Side-chain chemistry of a nanobody against a Sordariales SH3 domain-containing protein

How can a binder satisfy opposite charges, aromatic rings and exposed backbone within one patch? This site, on an SH3 domain-containing protein from Sordariales, presents all of them across its strands and loops. Polar groups that give up water need new partners, and nonpolar surfaces need a matching shape. Every structure here, like every gain or loss, is a computational estimate and not a measurement.

The target sequence: MKLTSTLTLALPLLTFATPLTLNTRDAGTAKTCSINSQAVVNCRAGPSRDYSIVRIAQPQQQLSIQCMLDGEPIDGEKAWGYIPSWDCWLSIRWTDLGCKRALPTCS

The starting nanobody: EVQLVESGGGLVQAGGSLGLSCSASGLDISKYAMGWYRQAPGKQREFVARITADGYADYADTVKGRFTISRDNAKNTVYLQMNSLKPEDTAVYYCSSKVTADLTYWGQGTLVTVSS

Co-folded model of the target and the binder:
Amino acid sequence: MKLTSTLTLALPLLTFATPLTLNTRDAGTAKTCSINSQAVVNCRAGPSRDYSIVRIAQPQQQLSIQCMLDGEPIDGEKAWGYIPSWDCWLSIRWTDLGCKRALPTCS
Amino acid sequence: EVQLVESGGGLVQAGGSLGLSCSASGLDISKYAMGWYRQAPGKQREFVARITADGYADYADTVKGRFTISRDNAKNTVYLQMNSLKPEDTAVYYCSSKVTADLTYWGQGTLVTVSS
């Protein structure tokens, strides 16, 4: 008597080596950061206070920040985060403490 | 690939109006701020208008009150309504999207000529 348990469940290989295409996604991965300030925070056309204000962020507002770049120091913090949905820069000085650690440098 | 295609440029008399469109493909504009810039012959490209993903608009001082930027995310399209046109508004108008700090997509441009 032969046991014919050759019921091989052919799982479709969903782990195919098809390259992940990100060309229609975000241009990079943004991180949600919270505004940690008692006052409104300006988001500017560039990474210094010499640039015009594009938008104002509210205290506690959550924002998708893509990357950071050094600009004018604000209270000793040189990093400014880029917000793609607003096309502006906001000083990392005014974000939650975990924000800077989570963000890459802008390329 | 990302393409931004402007349309609606042409010849218009001073004091007239013209509407520009920018159709995007390969990019979901609902995630990004969109903008209009212009370049007159012999001049540098200059900012005209920006609209945030959530609809907040910002304008160059030279066009405030005359130009209106808008977006239709369902059509993946951005518009520039230009009223009270002046000869100094003559330029090639470009649609743009700055999708990262380093990467800006530009359209081919559409020529607007305002005659007196």

Numbering runs sequentially along each chain, not by an antibody scheme. At the start, the binder's CDR1 loop lies against target Pro84, Trp86 and Asp87, CDR2 meets the same stretch and Arg55, and CDR3 reaches Gln66, Tyr82, Trp89 and the target's C-terminus. Each step alters the reference, meaning the best design so far, and is compared with it.

Step 1 is Y56L in CDR2, where Tyr56 rests against target Arg55. The variant ranks worse, and the starting design stays the reference. No reliable pose emerges, but a flat ring plausibly suits the arginine better than branched leucine does.

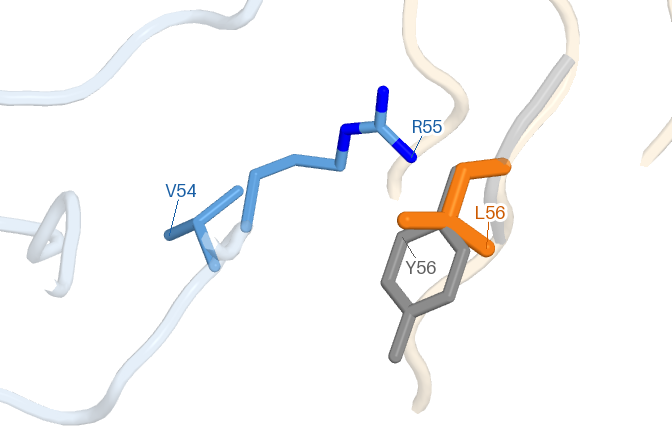
Y56L laid onto the reference pose near target Val54 and Arg55, with the old side chain gray, the new one orange and target residues blue. Dashes in these pictures mark polar contacts in a single prediction; only those that persist from model to model count as bonds in the text.

Step 2 is K98R in CDR3. Lys98 lies against target Tyr82 and hydrogen-bonds to it through its own backbone. The modelled interaction gets much stronger, and this becomes the reference. Arg98 keeps both contacts and also reaches target Asp87, although binder Val99 loses its backbone hydrogen bond to target Gln66. The longer side chain probably helps by spanning the ring and the acid.

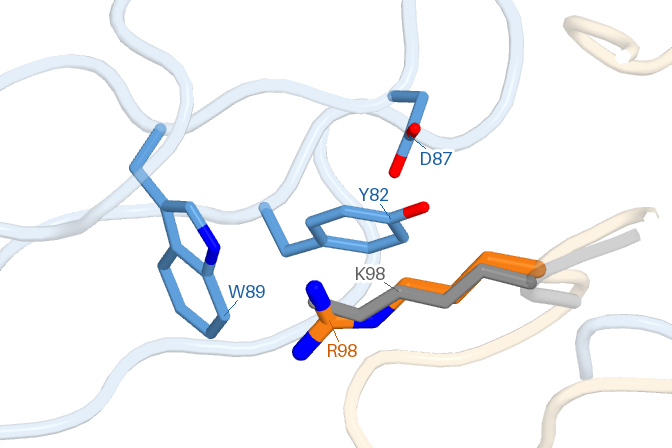
K98R with target Tyr82, Asp87 and Trp89.

Step 3, R98F, exchanges that arginine, in contact with target Tyr82 and Asp87, for an aromatic ring. It ranks far worse, so Arg98 stays. The variant cannot be placed with confidence. A rigid, uncharged ring is presumably a poor neighbour for the carboxylate.

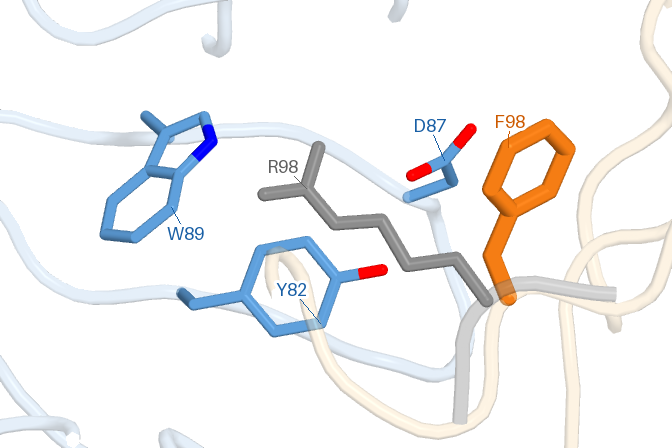
R98F on the reference pose, with target Tyr82, Asp87 and Trp89.

Step 4 makes A33R in CDR1. Ala33 forms backbone-to-backbone hydrogen bonds with target Pro84 and Ser85 and nestles against Trp86 and Asp87. The modelled interaction weakens sharply, and the substitution is dropped. The pose is uncertain; despite the nearby acid, such closely paired backbones likely leave no room for arginine.

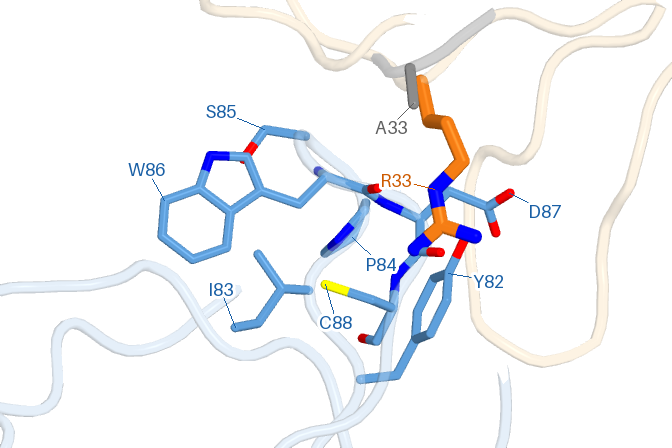
A33R on the reference pose, with target residues Tyr82 through Cys88.

In step 5, L103G removes a CDR3 side chain that touches target Arg25. The design ranks far worse and is set aside. Gly103 has no steady target contact, and binder Tyr32 loses a hydrogen bond to target Asp26, though Val99 regains its bond to target Gln66. Lost packing and a looser loop may both contribute.

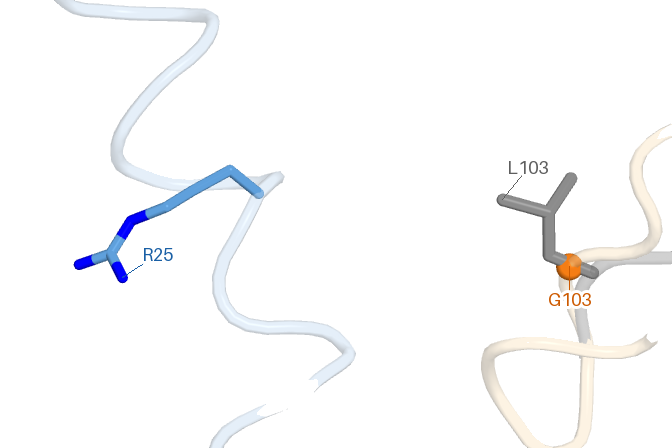
L103G beside target Arg25.

Step 6 is T52I in CDR2, where Thr52 sits against target Trp86. The result is a much weaker modelled interaction, so threonine remains. There is no dependable pose to inspect. Isoleucine keeps the branching but trades the hydroxyl for extra bulk, which this spot may not accommodate.

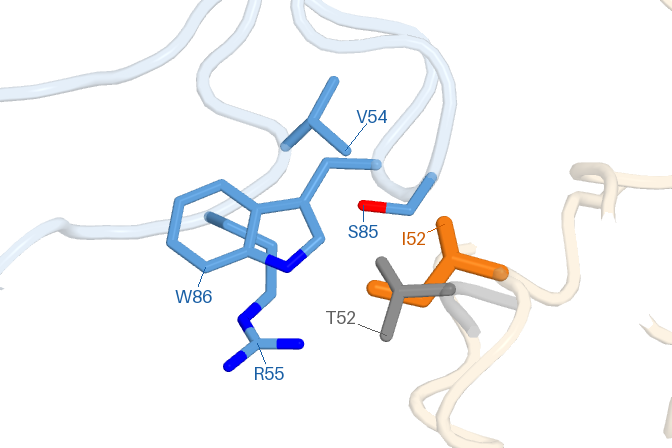
T52I with target Val54, Arg55, Ser85 and Trp86.

Step 7, D54I, replaces the CDR2 aspartate that forms a salt bridge with target Arg55. It ranks far below the reference and is not kept. Its placement is unresolved, but isoleucine cannot pair with a charge, which is the likely cost.

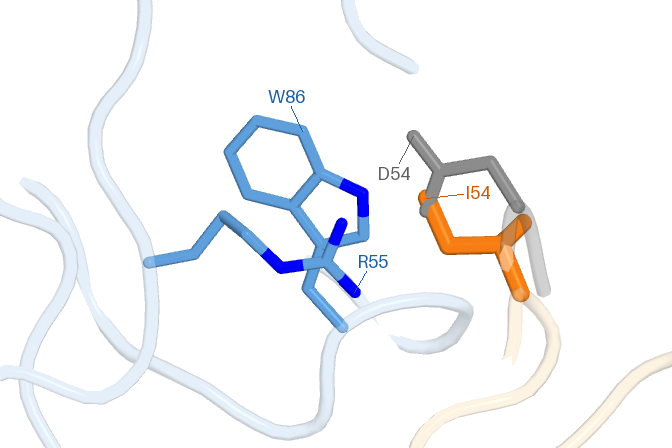
D54I with target Arg55 and Trp86.

Step 8 combines Y56Q and A101I. Binder Tyr56 leans on target Arg55, while Ala101 in CDR3 fits against target Tyr82, Trp89 and Cys106 and hydrogen-bonds through its backbone to Gln66. The pair ranks far worse, and neither is kept. No convincing pose results. Isoleucine may crowd the aromatic residues, but that cannot be separated from the loss of the tyrosine.

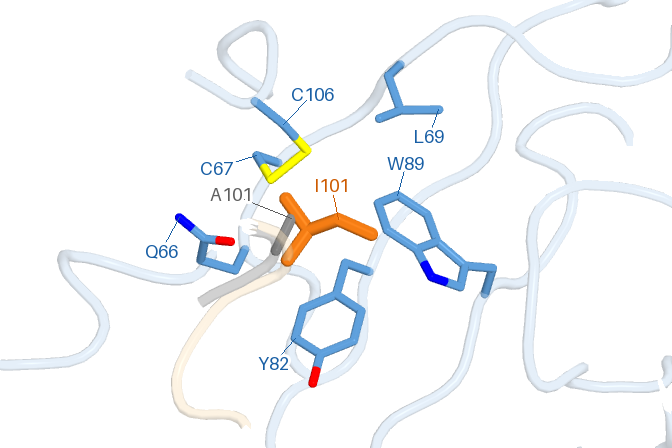
A101I on the reference pose, with target residues including Gln66, Tyr82, Trp89 and Cys106.

Step 9 is D54L, again at the salt-bridge partner of target Arg55. The modelled interaction gets much weaker, leaving the reference unchanged. Like isoleucine, leucine yields no trustworthy pose, suggesting that rearranging a hydrocarbon cannot make up for the missing carboxylate.

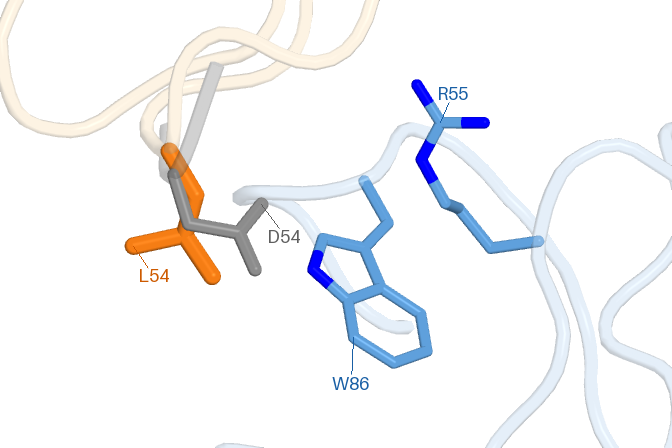
D54L with target Arg55 and Trp86.

Step 10 makes V99N in CDR3, where Val99 only grazes target Ala27 and Pro84. The variant ranks far worse and is discarded. It has no settled pose, and such slight contacts do not explain the loss. Valine may help to shape the loop.

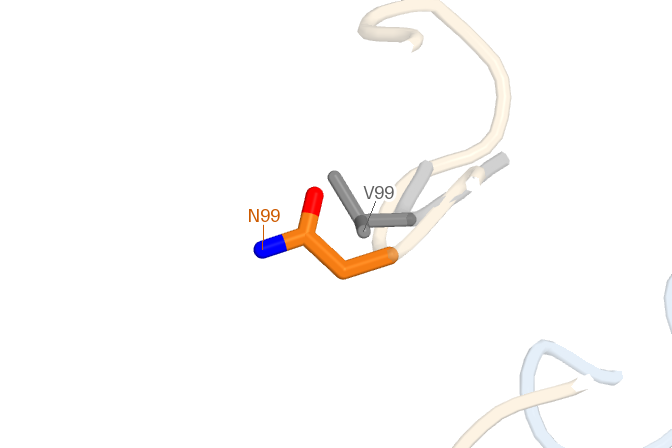
V99N, with no target residue close enough to be drawn.

Step 11 is A53R in CDR2. Ala53 touches target Ser85, and their backbones share a hydrogen bond. A large drop in modelled strength follows, so alanine stays. The new contacts cannot be read reliably, but a long charged side chain may disturb this close approach.

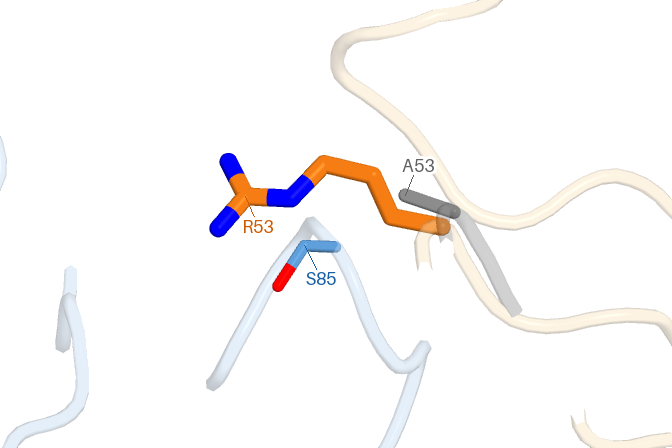
A53R on the reference pose, beside target Ser85.

Step 12, D54Y, offers target Arg55 an aromatic ring in place of its salt-bridge partner. This ranks far worse, and Asp54 is retained. The pose is again uncertain. With all three uncharged replacements faring badly, the small acidic side chain appears to be what matters.

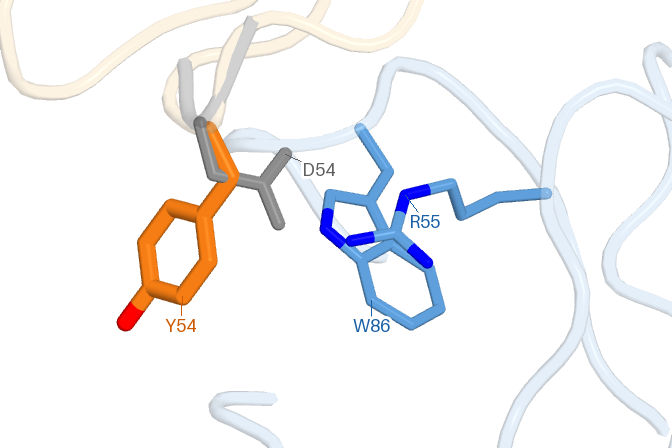
D54Y on the reference pose, with target Arg55 and Trp86.

Step 13 is Y32N in CDR1. Tyr32 covers target Pro84 and hydrogen-bonds to Asp26 and the backbone of Ala27. The modelled interaction becomes far weaker, and the reference stands. Asn32 only brushes target Pro84 and Ser85, and binder Asp102 loses its hydrogen bond to target Ser107. The likely problem is that contacts disappear in two loops with nothing gained in return.

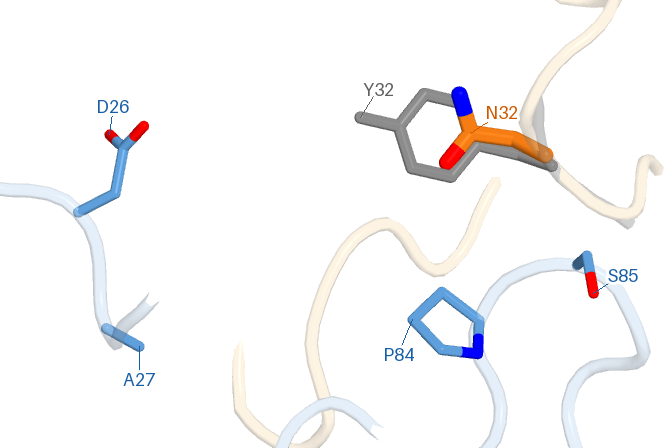
Y32N with target Asp26, Ala27, Pro84 and Ser85.

Step 14 pairs Y56E with D102T. Binder Tyr56 lies along target Arg55, and Asp102 in CDR3 touches and hydrogen-bonds to target Ser107. Together they rank far worse, and both are dropped. Yet Glu56 forms a salt bridge with Arg55, and Thr102 bonds to the Ser107 backbone. Binder Thr52 and Val99 also gain hydrogen bonds to target Arg55 and Gln66 respectively, while Tyr32 loses its bond to target Asp26. These contacts do not readily explain the result, and neither substitution can be singled out. New polar pairs need not repay the cost of shedding water.

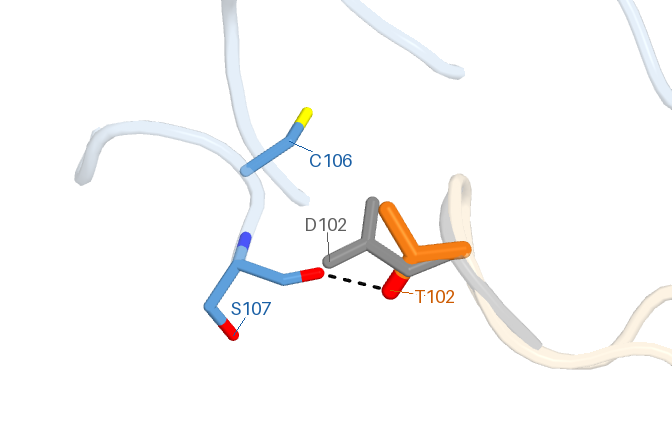
D102T with target Cys106 and Ser107.

Step 15 pairs Y32Q with D58N. Binder Tyr32 contacts target Asp26, Ala27 and Pro84, whereas Asp58 in CDR2 scarcely reaches target Val54. The design ranks better and becomes the reference. Gln32 gives up the tyrosine's hydrogen bonds and only skims target Pro84 and Ser85, but Asn58 settles against Val54 and hydrogen-bonds to its backbone. An amide can donate a hydrogen bond where a carboxylate cannot, which may offset the losses in CDR1. Neither substitution is tested alone, so the credit belongs to the pair.

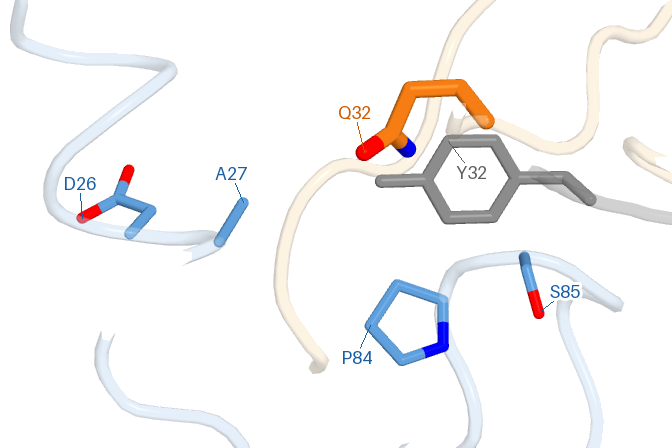
Y32Q with target Asp26, Ala27, Pro84 and Ser85.

Step 16 is T100L in CDR3, where Thr100 rests on target Gln66. The modelled interaction gets stronger, and leucine joins the reference. Leu100 still touches Gln66, and binder Arg98 now forms a salt bridge with target Asp87. The benefit may be partly indirect, through a loop arrangement that brings those charges together.

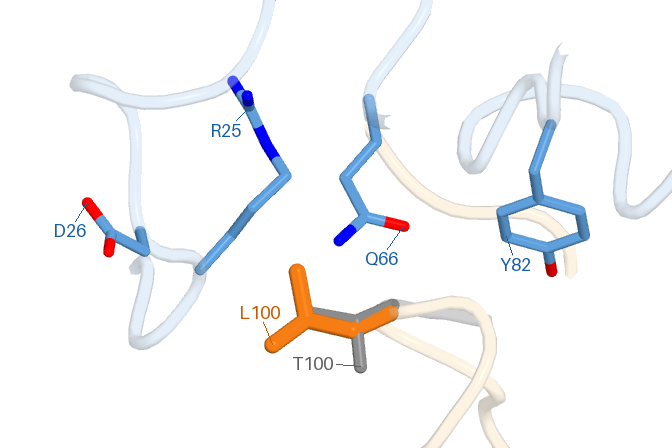
T100L with target Arg25, Asp26, Gln66 and Tyr82.

Step 17, T52R, changes the threonine lying against target Trp86. It ranks far worse and is not carried forward. No credible pose is found. Both replacements tried here are larger than threonine, suggesting limited space, and arginine also brings positive charge near target Arg55.

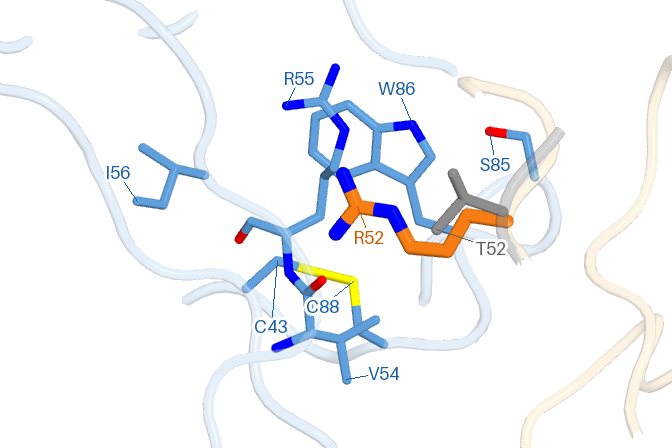
T52R on the reference pose, with target residues including Val54, Arg55, Ser85 and Trp86.

The best design overall is that of step 16, carrying Y32Q, D58N, K98R and T100L. It ranks far better than the start, and its interface is predicted with confidence.

Its sequence: EVQLVESGGGLVQAGGSLGLSCSASGLDISKQAMGWYRQAPGKQREFVARITADGYANYADTVKGRFTISRDNAKNTVYLQMNSLKPEDTAVYYCSSRVLADLTYWGQGTLVTVSS

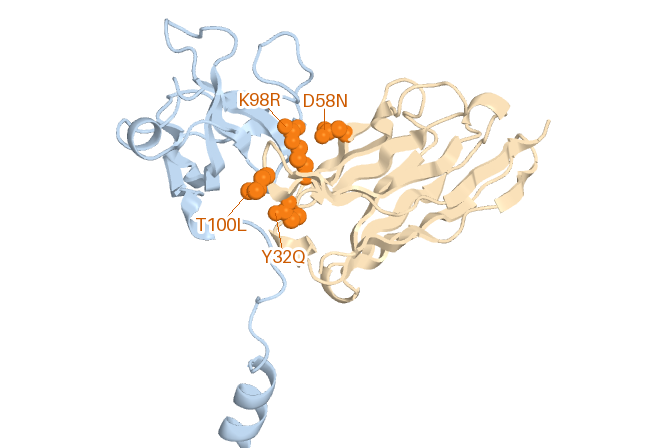
The whole final complex, with the target pale blue, the binder pale orange and side chains that differ from the start as orange spheres.

The predictions favor a binder that fits closely against the target stretch from Pro84 to Asp87. That means small side chains at binder Ala33 and Ala53, whose backbones pair with the target's, and a compact Thr52 against target Trp86. Around this centre they favor matched charges, with binder Asp54 facing target Arg55, and binder Arg50 and Arg98 facing target Asp87. Binder Tyr56 supplies a ring beside Arg55, and amides at binder positions 32 and 58 are favored as a pair. In CDR3, leucine suits positions 100 and 103, and valine is preferred to asparagine at 99. Binder Ala101 meets target Tyr82 and Trp89, and binder Asp102 meets Ser107, although neither is varied alone.

The predictions disfavor bulk where the chains approach closely, removal of the charge at binder positions 54 or 98, and loss of the ring at 56. They also caution against assuming that a residue with little target contact is free to change, or that added hydrogen bonds will make a design rank better.